# Mutations in an antibody Fv modelled against a bacterial HIT family protein

## The starting design

The starting design was an antibody Fv whose heavy and light variable domains sat against loops and a short helical stretch of a bacterial HIT family protein. All structures and binding outcomes here were predicted by computer, and none was measured.

Target: MSGPPDKQFMIDCIFCRIASGELEASWVFEGPSAIAFLDLSPINPGHTLVIPRRHVTSFADMDPAEAHALMEVAQRVARCLKATLPGCEGVTLSLADGEVAGQEVPHTHFHVIPRHTNDHFGWRRLGQRAERSDLDATADRIREQLRSL

Starting Fv: VH: QVQLQQSGPGLVKPSQTLSLTCGISGDSISSGFTLLNWLRQSPSRGLEWLGRTAADDGSNNDYAVSMKSRITINPDTSRNQFSLQLNSVTPEDTAVYYCARKSWNWDDPDEPMKDVWGRGTLVTVSS VL: QSVLTQPPSASGTPGQRVTISCSGSSSNIGDYAVNWYQQVPGKPPKLLIYYRGRRPSGVSDRFSGSKSGTSASLAISGLQSEDEADYYCEAWDDSLKAHVFGGGTKLTVL

Co-folded model of the target and the binder:
């Protein structure tokens, strides 16, 4: 679970600069472990980013306590968007971990995206049904690795 | 109470390397979220930020572009201090040099950020 | 000259409110927080105002900061004789990849 030695800041990270207050942002929430602010290029009005204060590139490498705090803030933001924004019919939470998954800033962040009918955001590709035996084999491998936790 | 103590020579000859050290008392250099800065001040140029380093392994630096070819800032956790080296100095590098530490404690809602400066060191570059 | 522009001097009488301006650009004040420093002769700068108008512990609430567009302002209410000092604004500049300071404003209390 422990990653490499922690760096509290990466000086050239734009999210670290926002967290320290150096770079301006439209703040939504400010806590000891996490902050939230509006995305500059929102999918829909109210699109919010939730980030840890500490520079952590990969969500999979986060300390559990930090990950819990991050999710708690994301959940609170989602609840507020649904209660506050008149056109908000639902919320998509999205986190890309790794460049291949679409992580563009190497600082862990949740997207909390207000959604409405016909807003044209979503999965680009549909999944296909898998064989039960392949699913069971994969689940066995994953379950074995989780026991080491 | 955190305090910064500067040391280093006050006179440096042209073309040599200016070397200053800033010691930290009252807290660890590597405590929490910390950025360690060097600045200088002269009558002709006013206040100038030279660069900063995070209090980590010394690879996490940010130098003013105008200084980048000549400057090195290094944390030294074993001595609880950080240093400035400025190469190839000229008389235009004559100034009062300051070290400054900016640190964050996000668990403290009343004082989440502290900004502490050294007293300054006059460095004259002259033959 | 200084990337951030401040008036070279300002003055007021005890009890008055004084403002000190700081003019920058989209590469600095436009996107970055503005810090304000007070410097008494013979001493290092002291931080008065940092991001979102916050004050460090021990700084009087007579000092306040604001910004709009590419300009910032420091206000000092209830002016006192000990407010006589030099005042500097500061922000990150993304074109220069550096923190930049204004040229300073010498405040005189009459």
């Amino acid at each position: 679970m422990s990653g490499p030695p922690d760096k509290q800041f990466m000086i050239d990270c734009i999210f670290c600069r926002i967290a320290s207050g150096e770079l301006e942002a439209s703040w939504v929430f400010e806590g000891p472990s996490a902050i939230a602010f509006l995305d500059l290029s929102p999918i829909n009005p109210g699109h919010t980013l939730v980030i840890p204060r500490r520079h952590v590139t990969s969500f999979a490498d986060m300390d559990p306590a930090e990950a819990h705090a991050l999710m708690e803030v994301a959940q609170r933001v989602a609840r507020c968007l649904k209660a506050t924004l008149p056109g908000c019919e639902g919320v998509t939470l999205s986190l890309a971990d790794g460049e291949v998954a679409g992580q563009e800033v190497p600082h862990t962040h949740f997207h909390v995206i207000p959604r409405h009918t016909n807003d044209h955001f979503g999965w680009r590709r549909l999944g296909q049904r898998a064989e039960r035996s392949d699913l069971d084999a994969t689940a066995d491998r994953i379950r074995e690795q989780l026991r080491s936790l | 109470q955190v305090q910064l103590q500067q040391s280093g020579p006050g006179l440096v000859k042209p073309s040599q390397t200016l070397s200053l050290t800033c010691g930290i008392s009252g807290d660890s250099i590597s405590s929490g979220f910390t950025l360690l800065n060097w600045l200088r001040q002269s009558p002709s140029r006013g206040l100038e930020w030279l660069g900063r380093t995070a209090a980590d392994d010394g690879s996490n630096n940010d130098y003013a572009v105008s200084m980048k070819s000549r400057i090195t800032i290094n944390p030294d956790t074993s001595r609880n201090q950080f240093s400035l080296q400025l190469n190839s100095v000229t008389p235009e590098d004559t100034a009062v040099y300051y070290c400054a530490r900016k640190s964050w404690n996000w668990d403290d809602p009343d004082e989440p950020m502290k900004d502490v400066w050294g007293r300054g060191t006059l460095v004259t570059v002259s033959s | 000259q200084s990337v951030l522009t401040q008036p070279p001097s300002a003055s007021g009488t005890p009890g008055q409110r004084v403002t000190i301006s700081c003019s920058g650009s989209s590469s600095n004040i436009g996107d970055y927080a503005v810090n304000w420093y007070q410097q008494v002769p013979g001493k290092p700068p002291k931080l008065l105002i940092y991001y979102r108008g916050r004050r460090p512990s021990g700084v009087s609430d007579r000092f306040s900061g604001s910004k709009s567009g590419t300009s910032a302002s420091l206000a000092i209410s209830g002016l006192q004789s000990e407010d006589e000092a030099d005042y500097y604004c500061e922000a990150w500049d993304d074109s220069l990849k550096a923190h930049v300071f204004g040229g300073g404003t010498k405040l005189t209390v009459l």

Residues are numbered sequentially along each chain, without an antibody numbering scheme. Heavy CDR-H1 and CDR-H2 covered the target loop from Lys7 to Ile11, while CDR-H3 met target Ser20, Pro32 and Arg53. The light chain lay along target Gly21 to Glu24 and reached Trp27 and Glu30. Each mutant was made from the incumbent, the best design up to that point, and compared with it.

## Light Tyr92 in place of Trp

Light Trp92, in CDR-L3, rested against target Arg17 and Glu22. Mutating it to Tyr gave a design that ranked better and became the incumbent.

Tyr kept both contacts, and heavy Trp104 gained a hydrogen bond to the backbone of target Ser20, although heavy Trp106 lost touch with Ser20 and light Tyr51 with target Trp27. The smaller ring may have let the Fv settle more favorably.

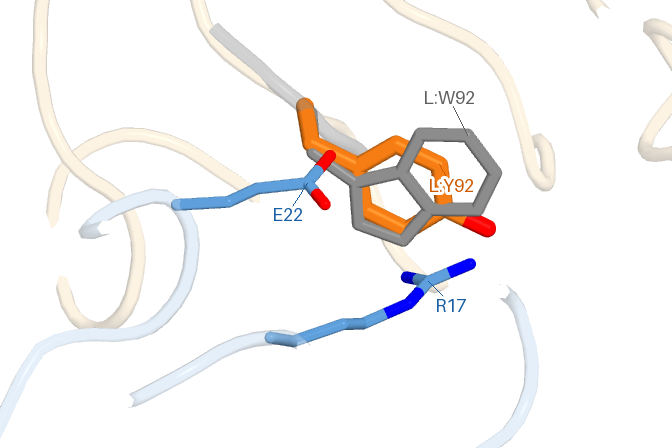
Light Trp92 to Tyr beside target Arg17 and Glu22, with the old side chain gray, the new one orange and target residues blue. The close-ups each come from a single predicted structure, whose polar contacts are dashed; the text follows the consensus of the predictions, so the two can differ.

## Heavy Phe33 to Val and Ser59 to Asn, light Tyr92 to Trp

Heavy Phe33 lay against target Gln8, Phe9, Arg53 and Arg54, heavy Ser59 grazed Lys7, and light Tyr92 contacted Arg17 and Glu22. With Val, Asn and Trp in their respective places, the mutant ranked worse.

Val33 reached only Gln8 and Phe9, Asn59 made no lasting contact, and Trp92 kept the same partners. Undoing the earlier favorable mutation could account for the decline, leaving the heavy mutations unjudged.

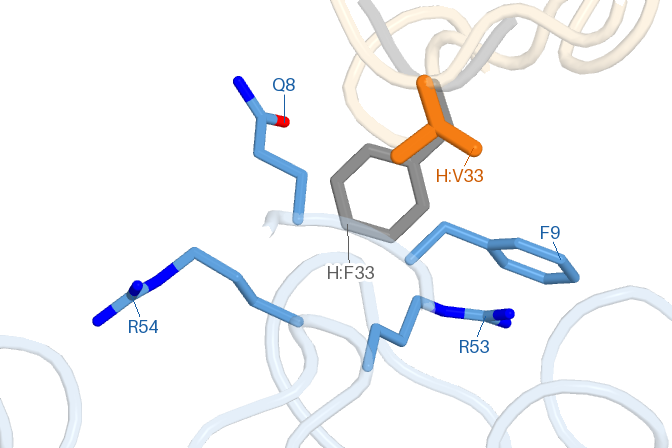
Heavy Phe33 to Val with target Gln8, Phe9, Arg53 and Arg54.

## Heavy Asn60 to Trp

Heavy Asn60, in CDR-H2, hydrogen-bonded to the backbone of target Phe9 and Ile11 and touched Lys7, Met10 and Ile11. The Trp mutant ranked far worse.

Trp still met Lys7 and Met10 but formed neither hydrogen bond. A small amide can both donate and accept bonds along an exposed backbone, an arrangement the bulky indole probably could not reproduce.

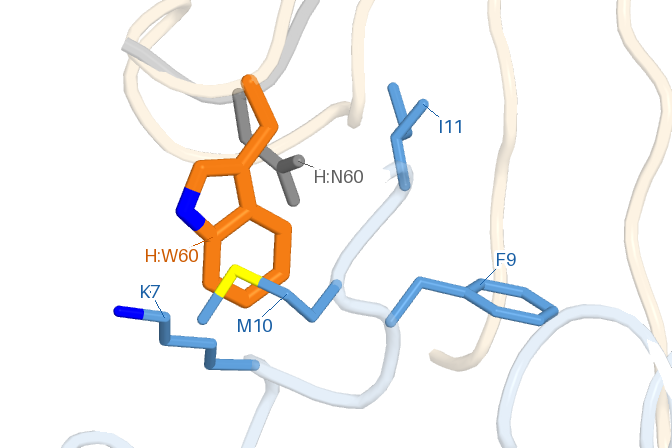
Heavy Asn60 to Trp with target Lys7, Phe9, Met10 and Ile11.

## Heavy Trp104 to Leu

In CDR-H3, heavy Trp104 leaned on target Ser20 and hydrogen-bonded to its backbone. Replacing it with Leu left the design ranked far worse.

Leu only brushed Ser20. It lacks both the broad ring and the NH donor of Trp, so hydrophobicity alone appeared insufficient here.

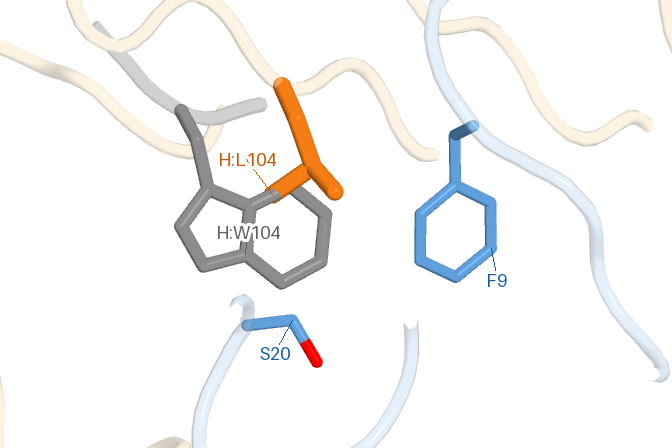
Heavy Trp104 to Leu with target Phe9 and Ser20.

## Heavy Arg52 to Ser, light Tyr32 to Trp and Ala33 to Lys

Heavy Arg52 formed a salt bridge with target Glu22 and touched Ile11, close to the like-charged Arg17. Light Tyr32 covered target Glu22 and Leu23, and light Ala33 paired backbones with Glu22. The triple mutant ranked worse.

Trp32 added a contact with Arg17, and Lys33 reached target Gly21 and Glu24. However, Ser52 could not bridge to Glu22, and salt bridges from heavy Asp62 to Arg17 and light Arg54 to target Glu30 disappeared. The lost charge pairs may have outweighed the additions.

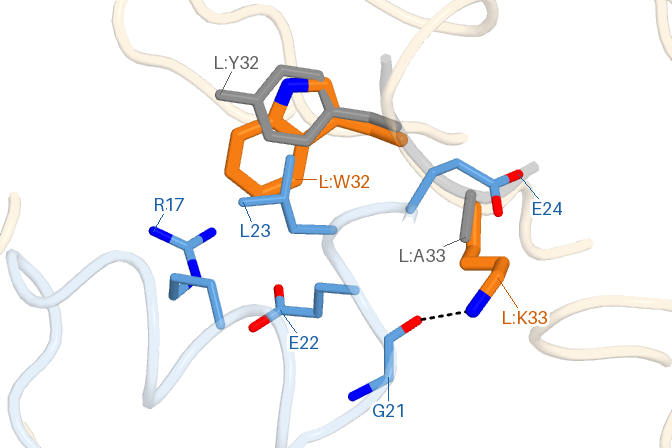
Light Ala33 to Lys and Tyr32 to Trp with target Arg17, Gly21, Glu22, Leu23 and Glu24.

## Heavy Phe33 to Val and Leu35 to Ile, light His99 to Gly

Heavy Phe33 spanned target Gln8, Phe9, Arg53 and Arg54, heavy Leu35 met Phe9 and Ile11, and light His99 hydrogen-bonded to Glu22. This combination ranked better, and all three mutations were carried forward.

Val33 retained Gln8 and Phe9, Ile35 kept the partners of Leu, and Gly99 made no stable contact. Heavy Asp56 replaced heavy Asn60 against target Lys7. Compact branched side chains may suit this hydrophobic patch, but the contacts did not explain the gain, and no single mutation could be credited.

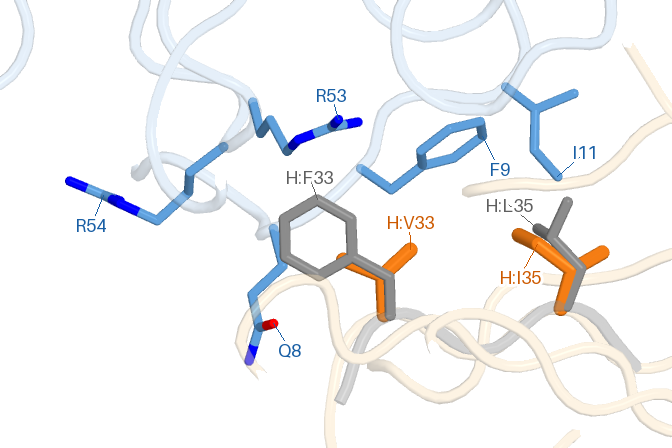
Heavy Phe33 to Val and Leu35 to Ile with target Gln8, Phe9, Ile11, Arg53 and Arg54.

## Heavy Gly58 to Pro, Asn61 to Gly and Glu111 to Asp

Heavy Gly58 and Glu111 had no persistent target contact, and heavy Asn61 only skimmed target Ile11. The mutant ranked better and took over as incumbent.

None of the new residues added a contact, and heavy Asp56 and Ser59 lost their interactions with target Lys7. Pro restricts a backbone while Gly frees it, so a better CDR-H2 shape was one possible, unconfirmed explanation.

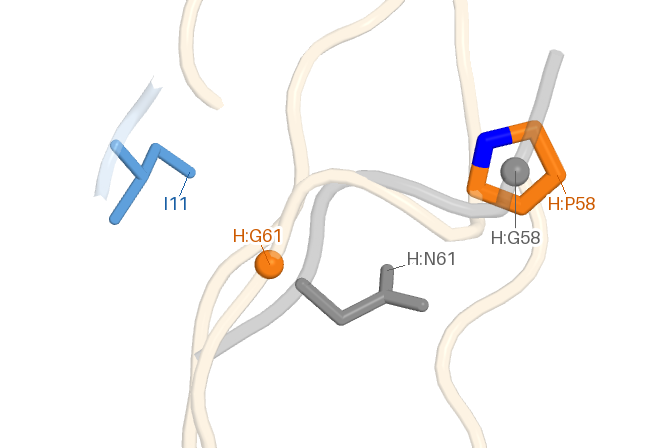
Heavy Asn61 to Gly and Gly58 to Pro with target Ile11.

## Heavy Trp106 to Arg

Heavy Trp106, in CDR-H3, nestled against target Ser20, Pro32 and Arg53. With Arg there, the design ranked far worse.

Arg106 held no steady contact, and heavy Trp104 lost its bond to Ser20, despite new hydrogen bonds from CDR-H1 and CDR-H2 to target Gln8. An aromatic face suits proline and arginine neighbors, whereas a positive charge may have been repelled by Arg53.

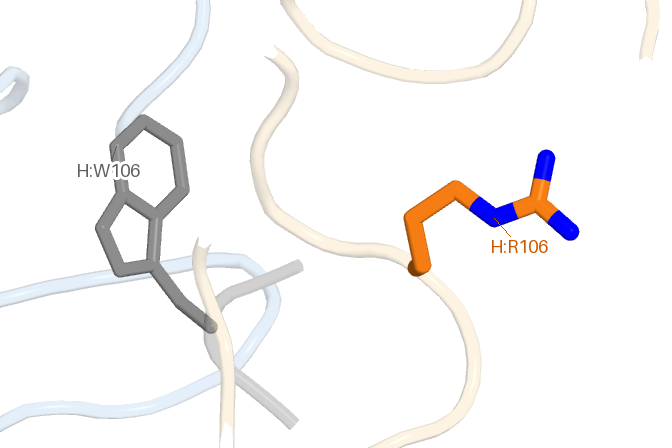
Heavy Trp106 to Arg, with the old binder laid onto the new pose and no target residue near enough to draw.

## Light Asp31 to Leu, Ala33 to Gly and Tyr92 to Trp

Light Asp31 and Ala33 made backbone-to-backbone hydrogen bonds with target Glu24 and Glu22, respectively, while light Tyr92 touched Arg17 and Glu22. Together, the mutations ranked worse than the incumbent.

Both backbone bonds survived, and light Tyr51 gained a contact with Glu22. Trp92 lost Glu22, however, and heavy Trp104 lost its Ser20 bond. This fitted a preference for Tyr92 without isolating it.

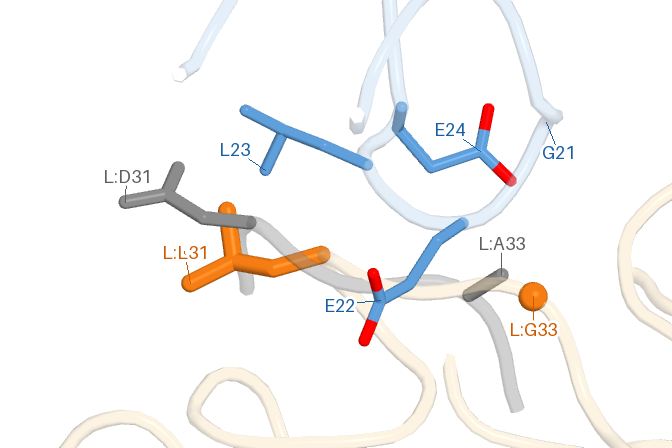
Light Asp31 to Leu and Ala33 to Gly with target Gly21, Glu22, Leu23 and Glu24.

## Heavy Asn60 to Gly

In the incumbent, heavy Asn60 still bonded to the backbone of target Phe9 and Ile11 and touched Met10. Removing its side chain produced a mutant that ranked worse.

Gly lost these contacts, while heavy Asp56 bonded to the backbone of target Gln8 and heavy Asp62 met Ile11. Since both Gly and Trp fell short, the amide's hydrogen bonds probably mattered, beyond any question of size.

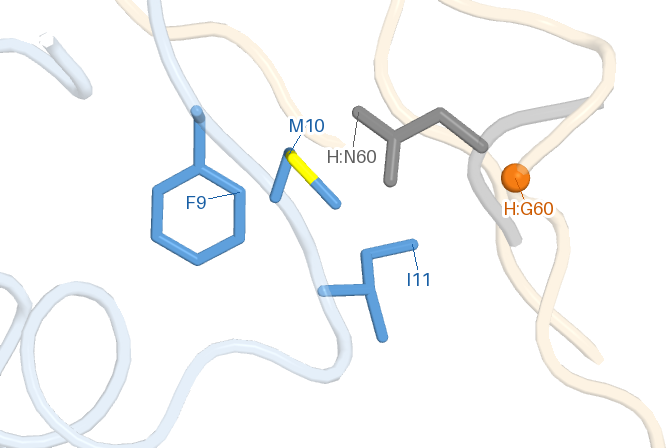
Heavy Asn60 to Gly with target Phe9, Met10 and Ile11.

## Heavy Val33 to Ile, light Asp31 to Gly and Tyr51 to Asp

Heavy Val33 contacted target Gln8 and Phe9, light Asp31 paired backbones with Glu24, and light Tyr51 lay over Ser20 and Gly21. The resulting mutant ranked worse.

Gly31 preserved the backbone bond, but Ile33 lost Gln8, Asp51 scarcely reached Ser20 and Gly21, and the bond from heavy Trp104 to Ser20 vanished. Thinner coverage around Ser20 was a plausible cause.

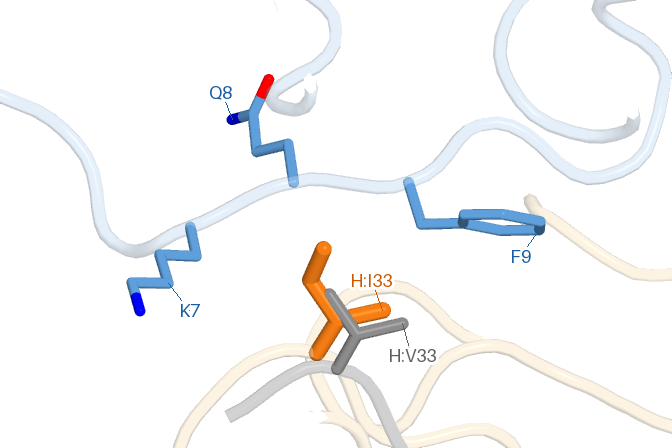
Heavy Val33 to Ile with target Lys7, Gln8 and Phe9.

## Light Tyr32 to Asp

The ring of light Tyr32, in CDR-L1, sat against target Glu22 and Leu23. Exchanged for Asp, it gave a design that ranked worse.

Asp32 and light Asp94 both formed new salt bridges with target Arg17, but position 32 no longer covered Glu22 or Leu23. Those charge pairs apparently did not repay the loss of aromatic packing.

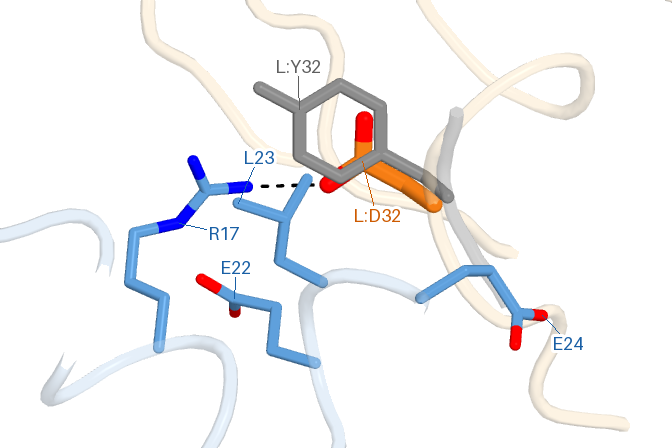
Light Tyr32 to Asp with target Arg17, Glu22, Leu23 and Glu24.

## Heavy Asp57 to Gly, Asn60 to Phe and Asp107 to Thr

Heavy Asp57 formed a salt bridge with target Lys7, heavy Asn60 held the backbone of Phe9 and Ile11, and heavy Asp107 grazed Pro32. The incumbent stayed, as this mutant ranked worse.

Gly57 lost the bridge, Phe60 found no stable partner, and Thr107 remained marginal. Heavy Ala54 gained a contact with Ile11, which seemingly could not replace the polar grip on this loop.

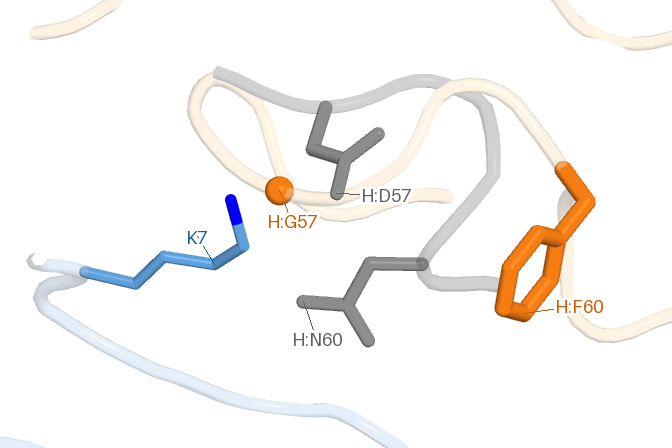
Heavy Asn60 to Phe and Asp57 to Gly with target Lys7, the old binder laid onto the new pose.

## Heavy Arg52 to Phe and Asp57 to Ser, light Arg54 to Gly

Heavy Arg52, heavy Asp57 and light Arg54 formed salt bridges with target Glu22, Lys7 and Glu30, respectively. The mutant with neutral residues at these positions ranked far worse.

The prediction did not settle on a reliable pose, so no new contacts could be assigned. Removing charge pairs across the interface may have left the Fv poorly oriented, though their individual importance remained unknown.

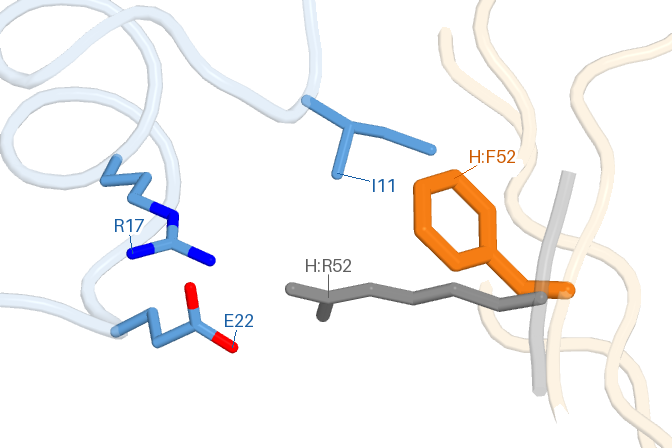
Heavy Arg52 to Phe with target Ile11, Arg17 and Glu22, the mutant laid onto the earlier design's pose.

## Heavy Asp107 to Ser, light Asp31 to Lys and Tyr32 to Asn

Heavy Asp107 lay at the edge of target Pro32, light Asp31 bonded to the Glu24 backbone, and light Tyr32 covered Glu22 and Leu23. This set of mutations ranked worse.

Ser107 and Lys31 behaved like their predecessors. Asn32 instead hydrogen-bonded to target Arg17, which also gained a salt bridge from light Asp94. As with Asp32, trading ring packing for polar contacts seemed unfavorable.

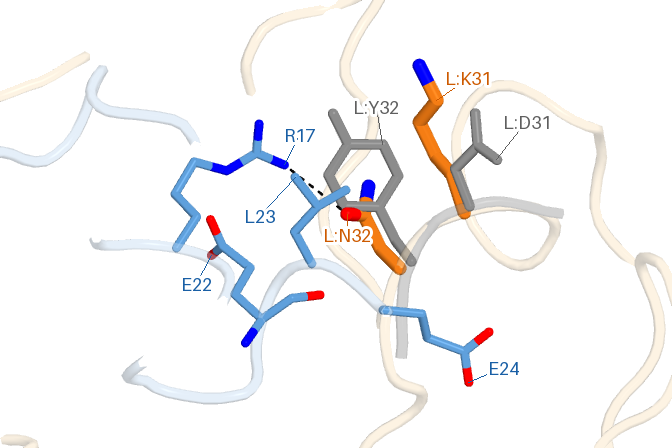
Light Tyr32 to Asn and Asp31 to Lys with target Arg17, Glu22, Leu23 and Glu24.

## Heavy Gly32 to Ala and Gly61 to Ser, light Arg52 to Tyr

Heavy Gly32 and Gly61 lightly touched target Gln8 and Ile11, respectively. Light Arg52, in CDR-L2, lay against target Trp27 and formed a salt bridge with Glu30. The mutant ranked far worse.

Tyr52 abandoned both partners for target Glu24, while Ala32 and Ser61 remained peripheral. The heavy Asp57 bridge to Lys7 and the heavy Trp104 bond to Ser20 also disappeared. Losing the Arg was a likely contributor, although replacing the glycines could have strained the loops.

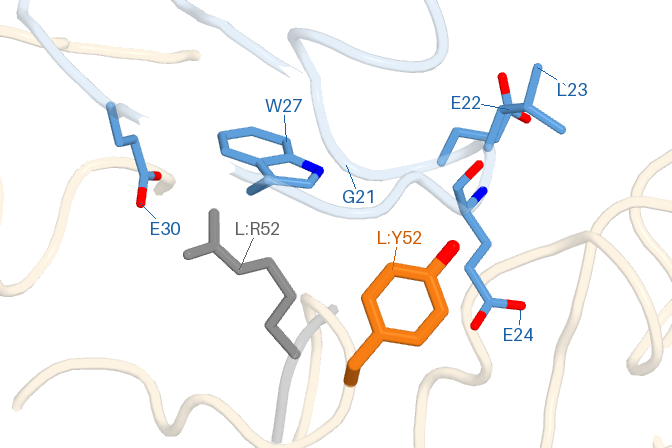
Light Arg52 to Tyr with target Gly21, Glu22, Leu23, Glu24, Trp27 and Glu30.

## The best design and what the target favored

The best design was the incumbent established by the seventh mutant. It carried heavy Val33, Ile35, Pro58, Gly61 and Asp111 with light Tyr92 and Gly99, ranked far better than the start, and had a confidently predicted interface.

Final Fv: VH: QVQLQQSGPGLVKPSQTLSLTCGISGDSISSGVTILNWLRQSPSRGLEWLGRTAADDPSNGDYAVSMKSRITINPDTSRNQFSLQLNSVTPEDTAVYYCARKSWNWDDPDDPMKDVWGRGTLVTVSS VL: QSVLTQPPSASGTPGQRVTISCSGSSSNIGDYAVNWYQQVPGKPPKLLIYYRGRRPSGVSDRFSGSKSGTSASLAISGLQSEDEADYYCEAYDDSLKAGVFGGGTKLTVL

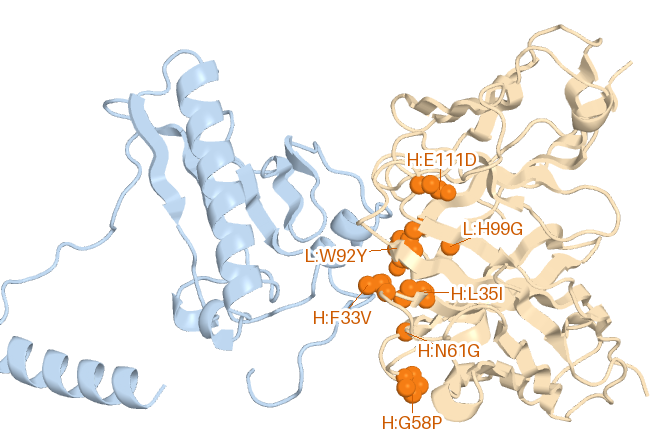
The final complex, with the target pale blue, the binder pale orange and side chains that differ from the start as orange spheres.

Single mutations gave the clearest guidance. The predictions favored an amide at heavy 60 for the backbone of target Phe9 and Ile11, Trp at heavy 104 for Ser20, and Trp at heavy 106 for Pro32 and Arg53. They also favored Tyr at light 32 over target Glu22 and Leu23, and Tyr at light 92 beside Arg17 and Glu22.

Combined mutations suggested, less firmly, compact hydrophobic residues at heavy 33 and 35 against target Phe9, a ring at light 51 over Ser20 and Gly21, and complementary charges: heavy Arg52 for Glu22, heavy Asp57 for Lys7, and light Arg52 and Arg54 for Glu30. The backbone bonds at light 31 and 33 survived every side chain tried. The predictions disfavored removing those charge pairs, replacing heavy Asn60, or exchanging well-seated aromatic rings for polar or charged residues, even when new hydrogen bonds or salt bridges appeared.